The target is a DUF4376 domain-containing protein from Deefgea: MYQLTKNPDIVILIENGASIPRGHRWFNDYETWLAAGGVPLTVETDEELRQGMVTKINTWRDQQEAAGFVFGHAEHTWDGGVAVATRLQNSVKMPWLPAGFYWTDANNVDVPMTLEQLQQLIAAHDQAIFNQGFRIHDRQRTMKAEVEKLSGEALAGFVVGWPA

The starting nanobody, numbered sequentially along its chain: QLQLVESGGGLVQPGGSLRLSCEASGFTFRGTPLAWYRQAPGKQRELVAFISSIDIPTYADSVKGRFTISRDNAKNTVYLQMNSLRPEDTAIYYCAKYSTDSGGRLEFYWGKGTPVTVSS

Co-folded model of the target and the binder:
Amino acid sequence: MYQLTKNPDIVILIENGASIPRGHRWFNDYETWLAAGGVPLTVETDEELRQGMVTKINTWRDQQEAAGFVFGHAEHTWDGGVAVATRLQNSVKMPWLPAGFYWTDANNVDVPMTLEQLQQLIAAHDQAIFNQGFRIHDRQRTMKAEVEKLSGEALAGFVVGWPA
Amino acid sequence: QLQLVESGGGLVQPGGSLRLSCEASGFTFRGTPLAWYRQAPGKQRELVAFISSIDIPTYADSVKGRFTISRDNAKNTVYLQMNSLRPEDTAIYYCAKYSTDSGGRLEFYWGKGTPVTVSS
């Protein structure tokens, strides 16, 4: 059993997934099978390929949403993300901070903090995580809109991810 | 079930005012960061105003001094007071939140939006 591809000079052998180019000896086996009345599986339609790309975009989005990021505040670069949000909220629940309290920046520098400074870091992180969430949301919508406009080889060659 | 429902949009003349409301349900409202975004025809959606988990507001440069974000925890509602409106403020305005799910991922949610038209 064989499957057609968008390239008429390449077929796929279903039993092992091998891509068989015209001119290869196994392409002759395919042509013999056709002549004997074999009917290959059709190429994926543009709509089927588009649905697969939407699934890839959704998977990419979920991965980015789970990943960390960095942001700037008060002349430092900080780690941000969901785990950081939890740790920040747990720290601010204290009625006072321990003597010598600090928060570690993205370059592994321990930055001494008052409670007021910690609250400002929380506000900055809230803004940064919201911005990151919007960037991910906007990018996945842009990619989905591009996929809707593409066809043929351009659609098959679409690359999921941040812009180059 | 999470819902964000915007209201208060409409047609207004330049220099006028509108107050948008976003009524929230299905999550713990107090301490949840919330934002207003807008999208003009043919433009990308942009942040207008943001209120942090500790109620610190932030604004886009284009609206500073004209718009005010606030929240009422008793009514589970976030507001956008829009003053000195200009034709370039014409857009659909969206309430948005992010939250973390049980899997530790960011979840970004929009309301349906409320249209605002500023024209003479």

All structures and binding outcomes here are computed predictions, and none has been measured.

## Candidate 1: positions 34 and 54

What's the verdict on changing the binder's leucine 34 to isoleucine and isoleucine 54 to valine?

Result: Favourable, with better predicted binding. In CDR2, Val54 keeps the contact with target Gln119 and adds Ile122, a suitable nonpolar partner. In CDR1, residue 34 only grazes target Phe130 before and after. Neither substitution is tested alone, and both carry forward into the parent, the design on which the next candidate is built.

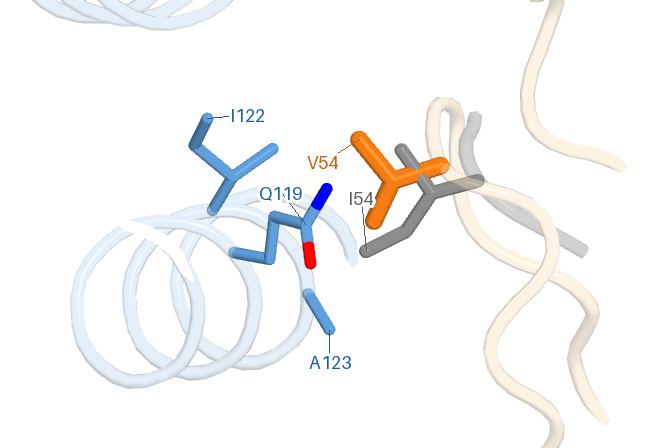
Isoleucine 54 to valine near target Gln119, Ile122 and Ala123, with the old side chain gray, the new one orange and the target's residues blue. These views use one predicted model apiece and draw its polar contacts as dashes; only those that persist from model to model count as bonds in the text.

## Candidate 2: positions 52 and 108

Do serine 52 to glycine and phenylalanine 108 to tryptophan give the target a stronger partner than the parent?

Result: No, a far weaker one is predicted. In the parent, Ser52 of CDR2 rests against target Ala123 and Asp126, while Phe108 of CDR3 covers target Phe130, Gly133, Phe134 and His137. The candidate cannot be placed reliably on the target, so contacts cannot show which substitution is responsible.

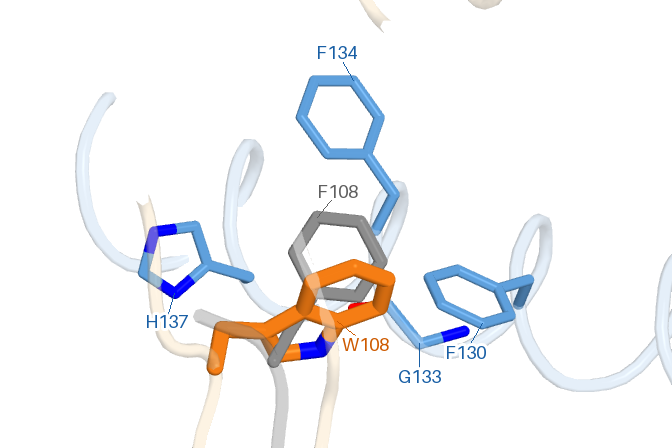
Phenylalanine 108 to tryptophan beside target Phe130, Gly133, Phe134 and His137.

## Candidate 3: position 52

Is serine 52 to arginine a favourable change?

Result: No, it is predicted to be highly unfavourable. Arginine might seem a natural partner for target Asp126, yet no convincing bound arrangement emerges. The space serine occupies against target Ala123 and Asp126 is probably too tight for so long a side chain.

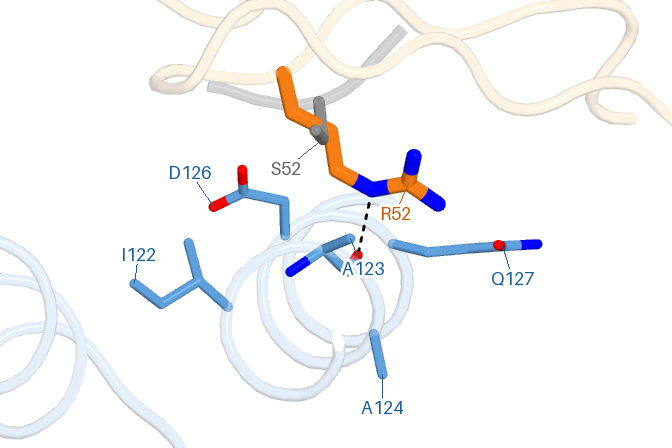
Serine 52 to arginine near target Ala123, Asp126 and Gln127.

## Candidate 4: positions 52 and 108

If built, would a candidate with serine 52 to tyrosine and phenylalanine 108 to arginine beat the parent?

Result: Probably not; it is expected to fall far short. Its placement on the target is uncertain. Tyrosine may crowd target Ala123 and Asp126, and arginine removes a ring from the aromatic patch around target Phe134, but this pairing cannot separate the effects.

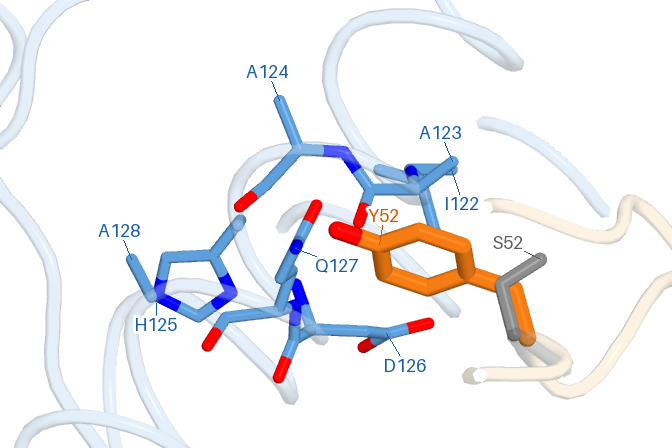
Serine 52 to tyrosine, laid onto the parent's pose, near target Ala123, Asp126 and Gln127.

## Candidate 5: position 50

Is binding better after phenylalanine 50 to lysine, or not?

Result: It is not; modelled binding is far worse. The parent's Phe50, in CDR2, lies across target Asp126, Gln127 and Phe130. With lysine there is no dependable model of the complex, which suggests that a flexible, charged chain cannot replace the broad ring, even with an acid nearby.

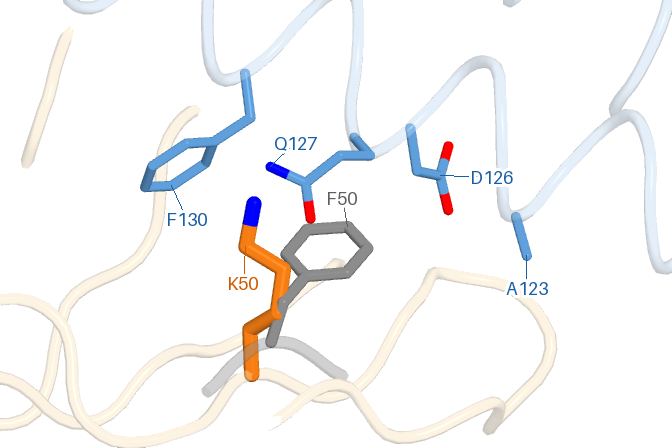
Phenylalanine 50 to lysine beside target Asp126, Gln127 and Phe130.

## Candidate 6: position 108

Up, down or flat: how does phenylalanine 108 to arginine affect binding?

Result: Down, by prediction. Arg108 still meets target Phe134 and His137 but lets go of Phe130 and Gly133. Elsewhere, binder Ile56 picks up target Gln120, and binder Tyr98 shifts from target Ile129 to Gly133. The backbone hydrogen bond between binder Leu106 and target Glu65 disappears, as does the bond from binder Trp110 to target His137. This largely aromatic patch seems to prefer a ring to a charge.

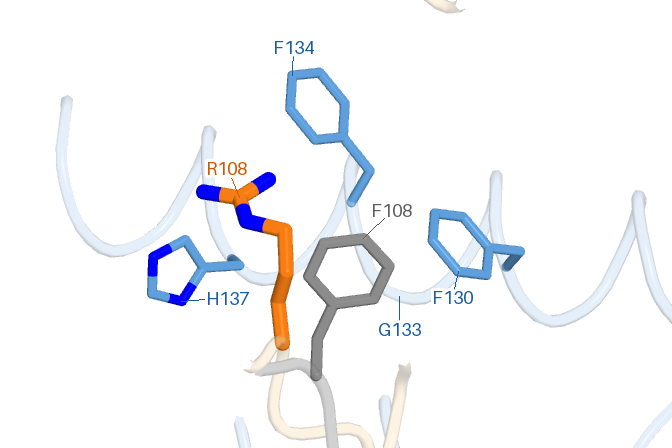
Phenylalanine 108 to arginine beside target Phe130, Gly133, Phe134 and His137.

## Candidate 7: position 98

What's the verdict on tyrosine 98 to leucine?

Result: Favourable, as predicted binding improves. In CDR3, Leu98 gives up tyrosine's hydrogen bond to target Asp126 but stays against Ile129 and Phe130. Binder Thr58 gains a hydrogen bond to target Gln127, while binder Leu106 loses its bond to the backbone of target Glu65. A smaller, wholly nonpolar side chain may settle better on this hydrophobic surface. The candidate becomes the parent, carrying Ile34, Val54 and Leu98.

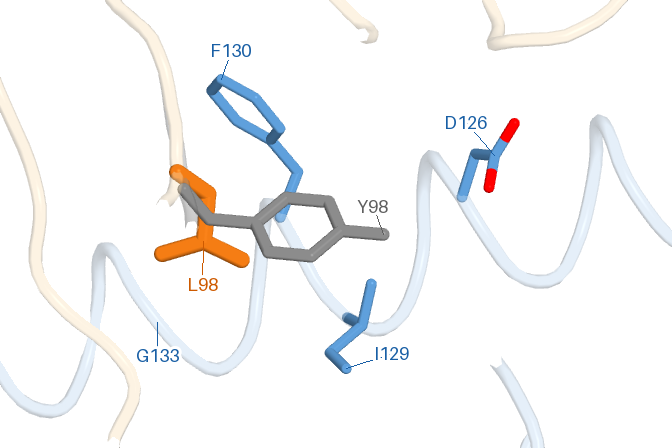
Tyrosine 98 to leucine near target Asp126, Ile129 and Phe130.

## Candidate 8: position 106

Does leucine 106 to lysine give the target a stronger partner?

Result: No, a weaker one is predicted. Leu106, in CDR3, nestles against target Glu65, Val82 and Ile129. Lysine keeps a hydrogen bond to Glu65 involving the backbone but loses that packing, and neighbouring binder Arg105 loses its salt bridges to target Asp62 and Glu65. Despite the nearby acids, the site appears to call for a hydrophobic side chain.

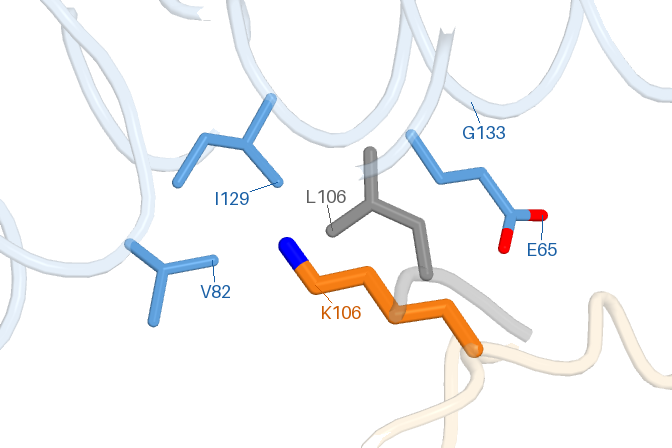
Leucine 106 to lysine beside target Glu65, Val82 and Ile129.

## Candidate 9: positions 104 and 106

Are glycine 104 to alanine and leucine 106 to valine favourable together?

Result: No, the prediction is unfavourable. Residue 104 of CDR3 only skims the target in either form. Val106 retains target Ile129 but loses Val82 and both the packing and hydrogen bond with Glu65. Valine may be too short, although alanine could also constrain the loop.

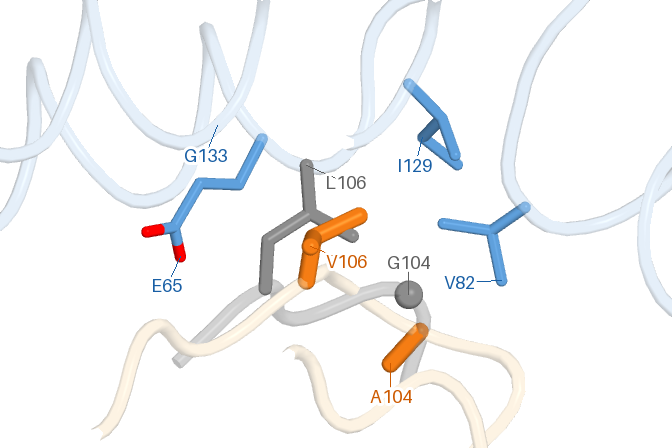
Leucine 106 to valine and glycine 104 to alanine, with target Glu65, Val82 and Ile129.

## Candidate 10: position 53

Would a candidate with serine 53 to lysine beat the parent?

Result: Probably not; its computed binding is far weaker. Ser53, in CDR2, hydrogen bonds to target Gln89 and Asp126. Lysine keeps the backbone bond to Asp126, forms a salt bridge with it and leans on target Ile122, but serine's side-chain hydrogen bonds are gone. The new contacts apparently cannot make up for a small, well-placed hydroxyl.

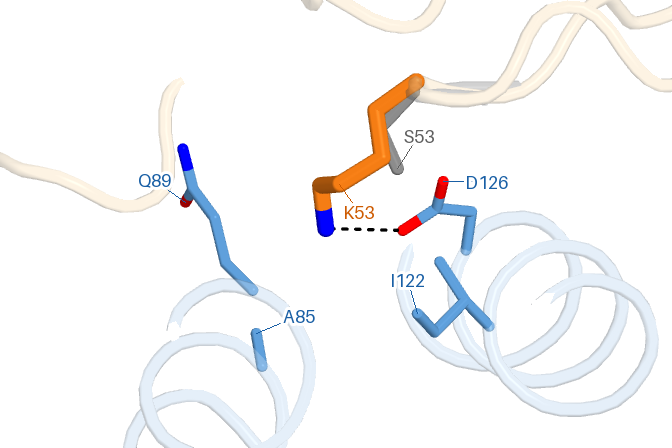
Serine 53 to lysine near target Gln89, Ile122 and Asp126.

## Candidate 11: positions 106 and 108

Is binding better after leucine 106 to isoleucine and phenylalanine 108 to tryptophan?

Result: No, it is predicted to be worse. Trp108 covers the same target residues as phenylalanine, while Ile106 holds target Glu65 and Ile129 but misses Val82. Binder Thr58 loses its hydrogen bond to target Gln127, and binder Arg105 loses its salt bridge to target Asp62, though it also escapes the like charge of Arg61. Either change of shape could be disturbing the fit.

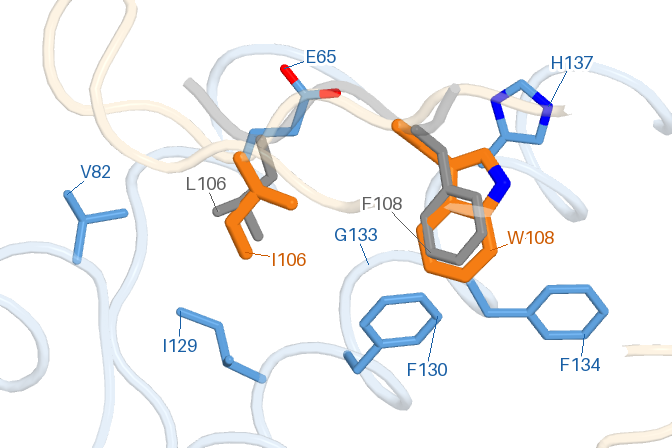
Phenylalanine 108 to tryptophan and leucine 106 to isoleucine, with target Val82, Ile129, Phe130 and Phe134.

## Candidate 12: positions 97 and 105

Up, down or flat: where do lysine 97 to arginine and arginine 105 to asparagine take binding?

Result: Down, in the model. Both lie in CDR3, where residue 97 hardly meets target Phe130 either way. Arg105 forms salt bridges with target Asp62 and Glu65, which the short, neutral asparagine only brushes. Lost charge pairing is the likelier cause, though it is not tested separately.

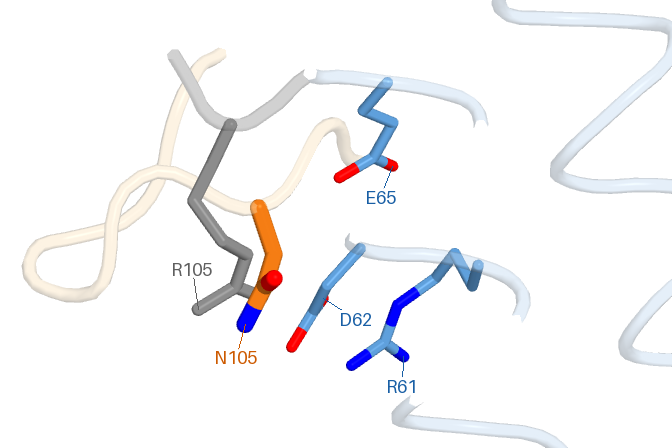
Arginine 105 to asparagine near target Arg61, Asp62 and Glu65.

## Candidate 13: positions 35 and 52

What's the verdict on alanine 35 to phenylalanine with serine 52 to glutamine?

Result: Unfavourable, with far weaker predicted binding. In the parent, Ala35 of CDR1 sits against target Phe130, and Ser52 against target Ala123 and Asp126. The candidate finds no trustworthy binding position. Both substitutions add bulk where small residues already reach the target, so either may cause crowding.

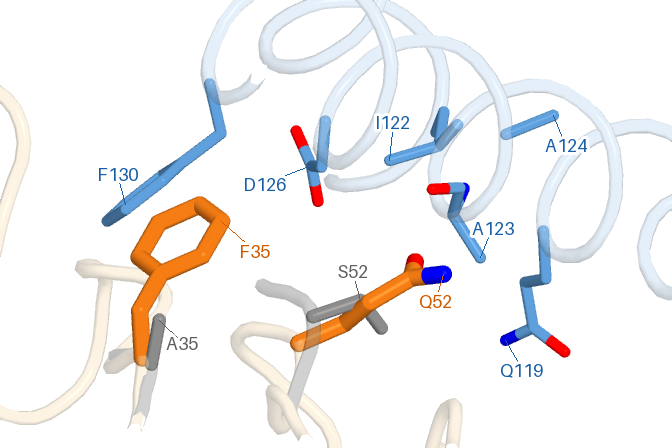
Serine 52 to glutamine and alanine 35 to phenylalanine, laid onto the parent's pose, with target Ala123, Asp126 and Phe130.

## Candidate 14: positions 52 and 106

Do serine 52 to threonine and leucine 106 to histidine make a stronger partner for the target?

Result: No, a weaker one is expected. Thr52 keeps serine's contacts. His106 holds target Glu65 and Val82 but loses Ile129, and binder Ala96 comes away from target Phe130. A polar ring may suit this site less well than leucine, though threonine's extra methyl could contribute.

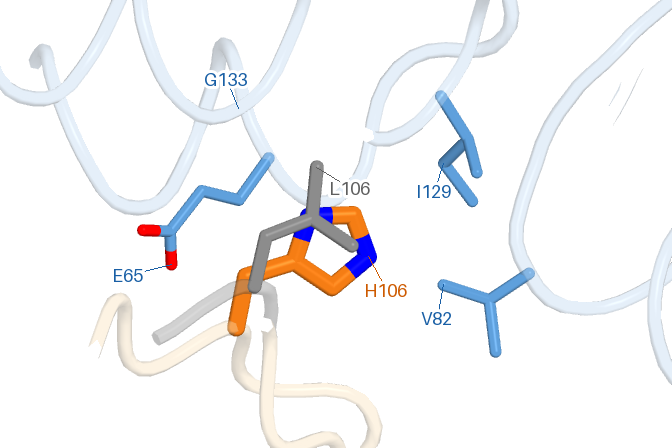
Leucine 106 to histidine beside target Glu65, Val82 and Ile129.

## Candidate 15: positions 100 and 101

Is it favourable to change threonine 100 to isoleucine and aspartate 101 to serine?

Result: Neutral, with predicted binding about the same. Residue 100 touches target Val82 in both forms, and Ser101 gives up only aspartate's faint contact with it. This stretch of CDR3 seems tolerant, and the parent stays as it is.

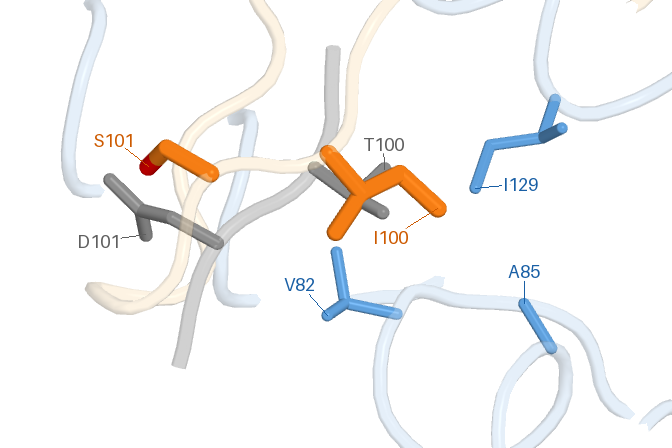
Threonine 100 to isoleucine and aspartate 101 to serine, with target Val82, Ala85 and Ile129.

## Candidate 16: position 52

Would serine 52 to arginine beat the parent now that Leu98 is present?

Result: Probably not; it is again predicted to fall far short. No reliable complex emerges to replace serine's fit against target Ala123 and Asp126. The same outcome in two parents supports the idea that arginine lacks room here.

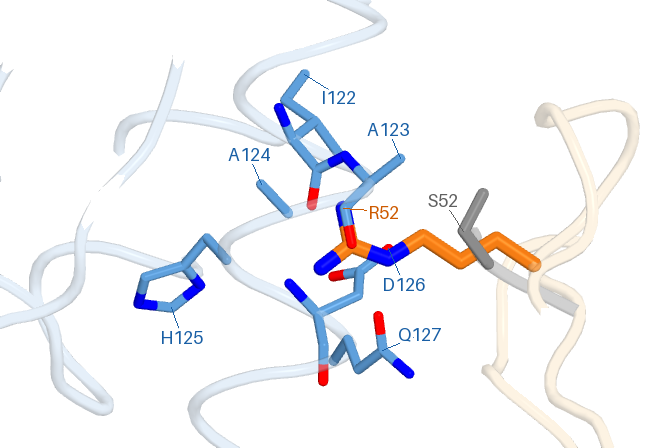
Serine 52 to arginine, laid onto the parent's pose, near target Ala123, Asp126 and Gln127.

## Candidate 17: position 53

Is binding better after serine 53 to aspartate, or not?

Result: It is not; computed binding is far worse. The binder's position becomes uncertain. Where serine hydrogen bonds to target Gln89 and Asp126, aspartate would probably repel the latter. Since lysine also fares badly, the site seems to favour a small, neutral hydrogen bonder over either charge.

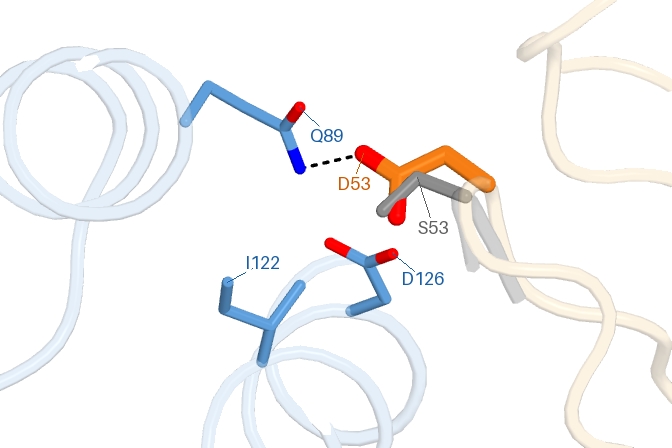
Serine 53 to aspartate near target Gln89, Ile122 and Asp126.

## Candidate 18: positions 33 and 52

Up, down or flat: how do proline 33 to glycine and serine 52 to threonine affect binding?

Result: Down, as modelled. In CDR1, Pro33 rests on target Asp126, whereas glycine merely grazes target Phe130. Thr52 keeps serine's contacts, but binder Ala96 leaves target Phe130, and binder Thr58 and Trp110 lose their hydrogen bonds to target Gln127 and His137. Glycine may loosen the loop, yet both Thr52 candidates lose the Ala96 contact, so threonine may share the blame.

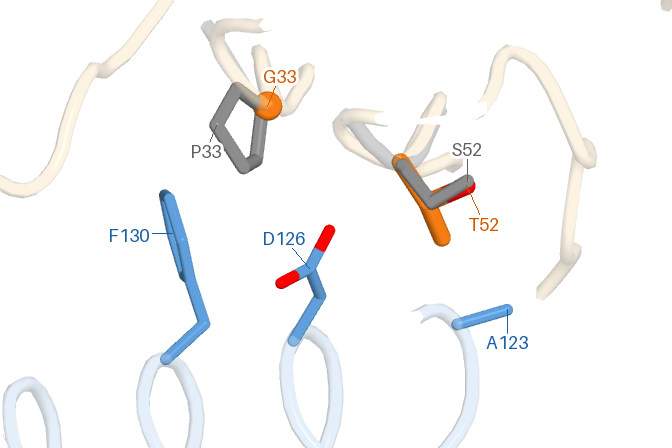
Serine 52 to threonine and proline 33 to glycine, with target Ala123, Asp126 and Phe130.

## The final design and its lessons

The best design is candidate 7, which combines leucine 34 to isoleucine, isoleucine 54 to valine and tyrosine 98 to leucine. Its predicted binding is far better than that of the start, with moderate confidence in the modelled interface.

Its sequence: QLQLVESGGGLVQPGGSLRLSCEASGFTFRGTPIAWYRQAPGKQRELVAFISSVDIPTYADSVKGRFTISRDNAKNTVYLQMNSLRPEDTAIYYCAKLSTDSGGRLEFYWGKGTPVTVSS

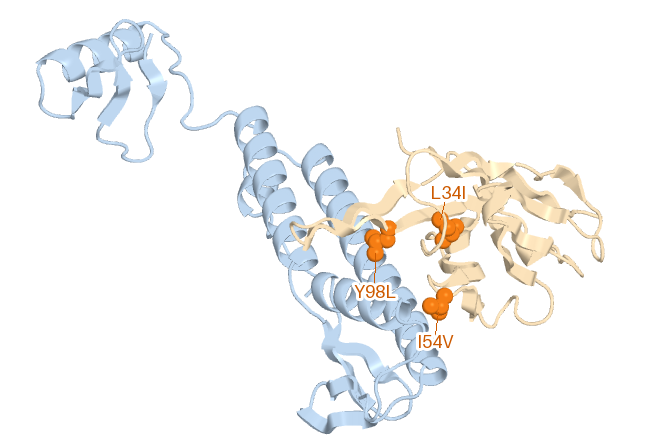
The whole final complex, with the target pale blue, the binder pale orange and the side chains that differ from the start as orange spheres.

The predictions favour a binder that covers the target's helical surface around Ile129, Phe130 and Phe134 with nonpolar side chains. On the binder, that means phenylalanine at 50 and 108 and leucine at 98, supported by framework Tyr37 and Trp110. At 106, leucine is the only residue tried that spans target Glu65, Val82 and Ile129.

Around target Asp126, they favour small, neutral residues, with binder Ser52 fitting closely and Ser53 supplying hydrogen bonds. Binder Ile34 and Val54 are favoured as a pair, and Arg105 appears useful opposite target Asp62 and Glu65.

They argue against bulk at 52, either charge at 53, and positive residues in place of the packing side chains at 50, 106 and 108. An acid on this target is not reason enough to put a positive charge beside it, because the side chain must also fit.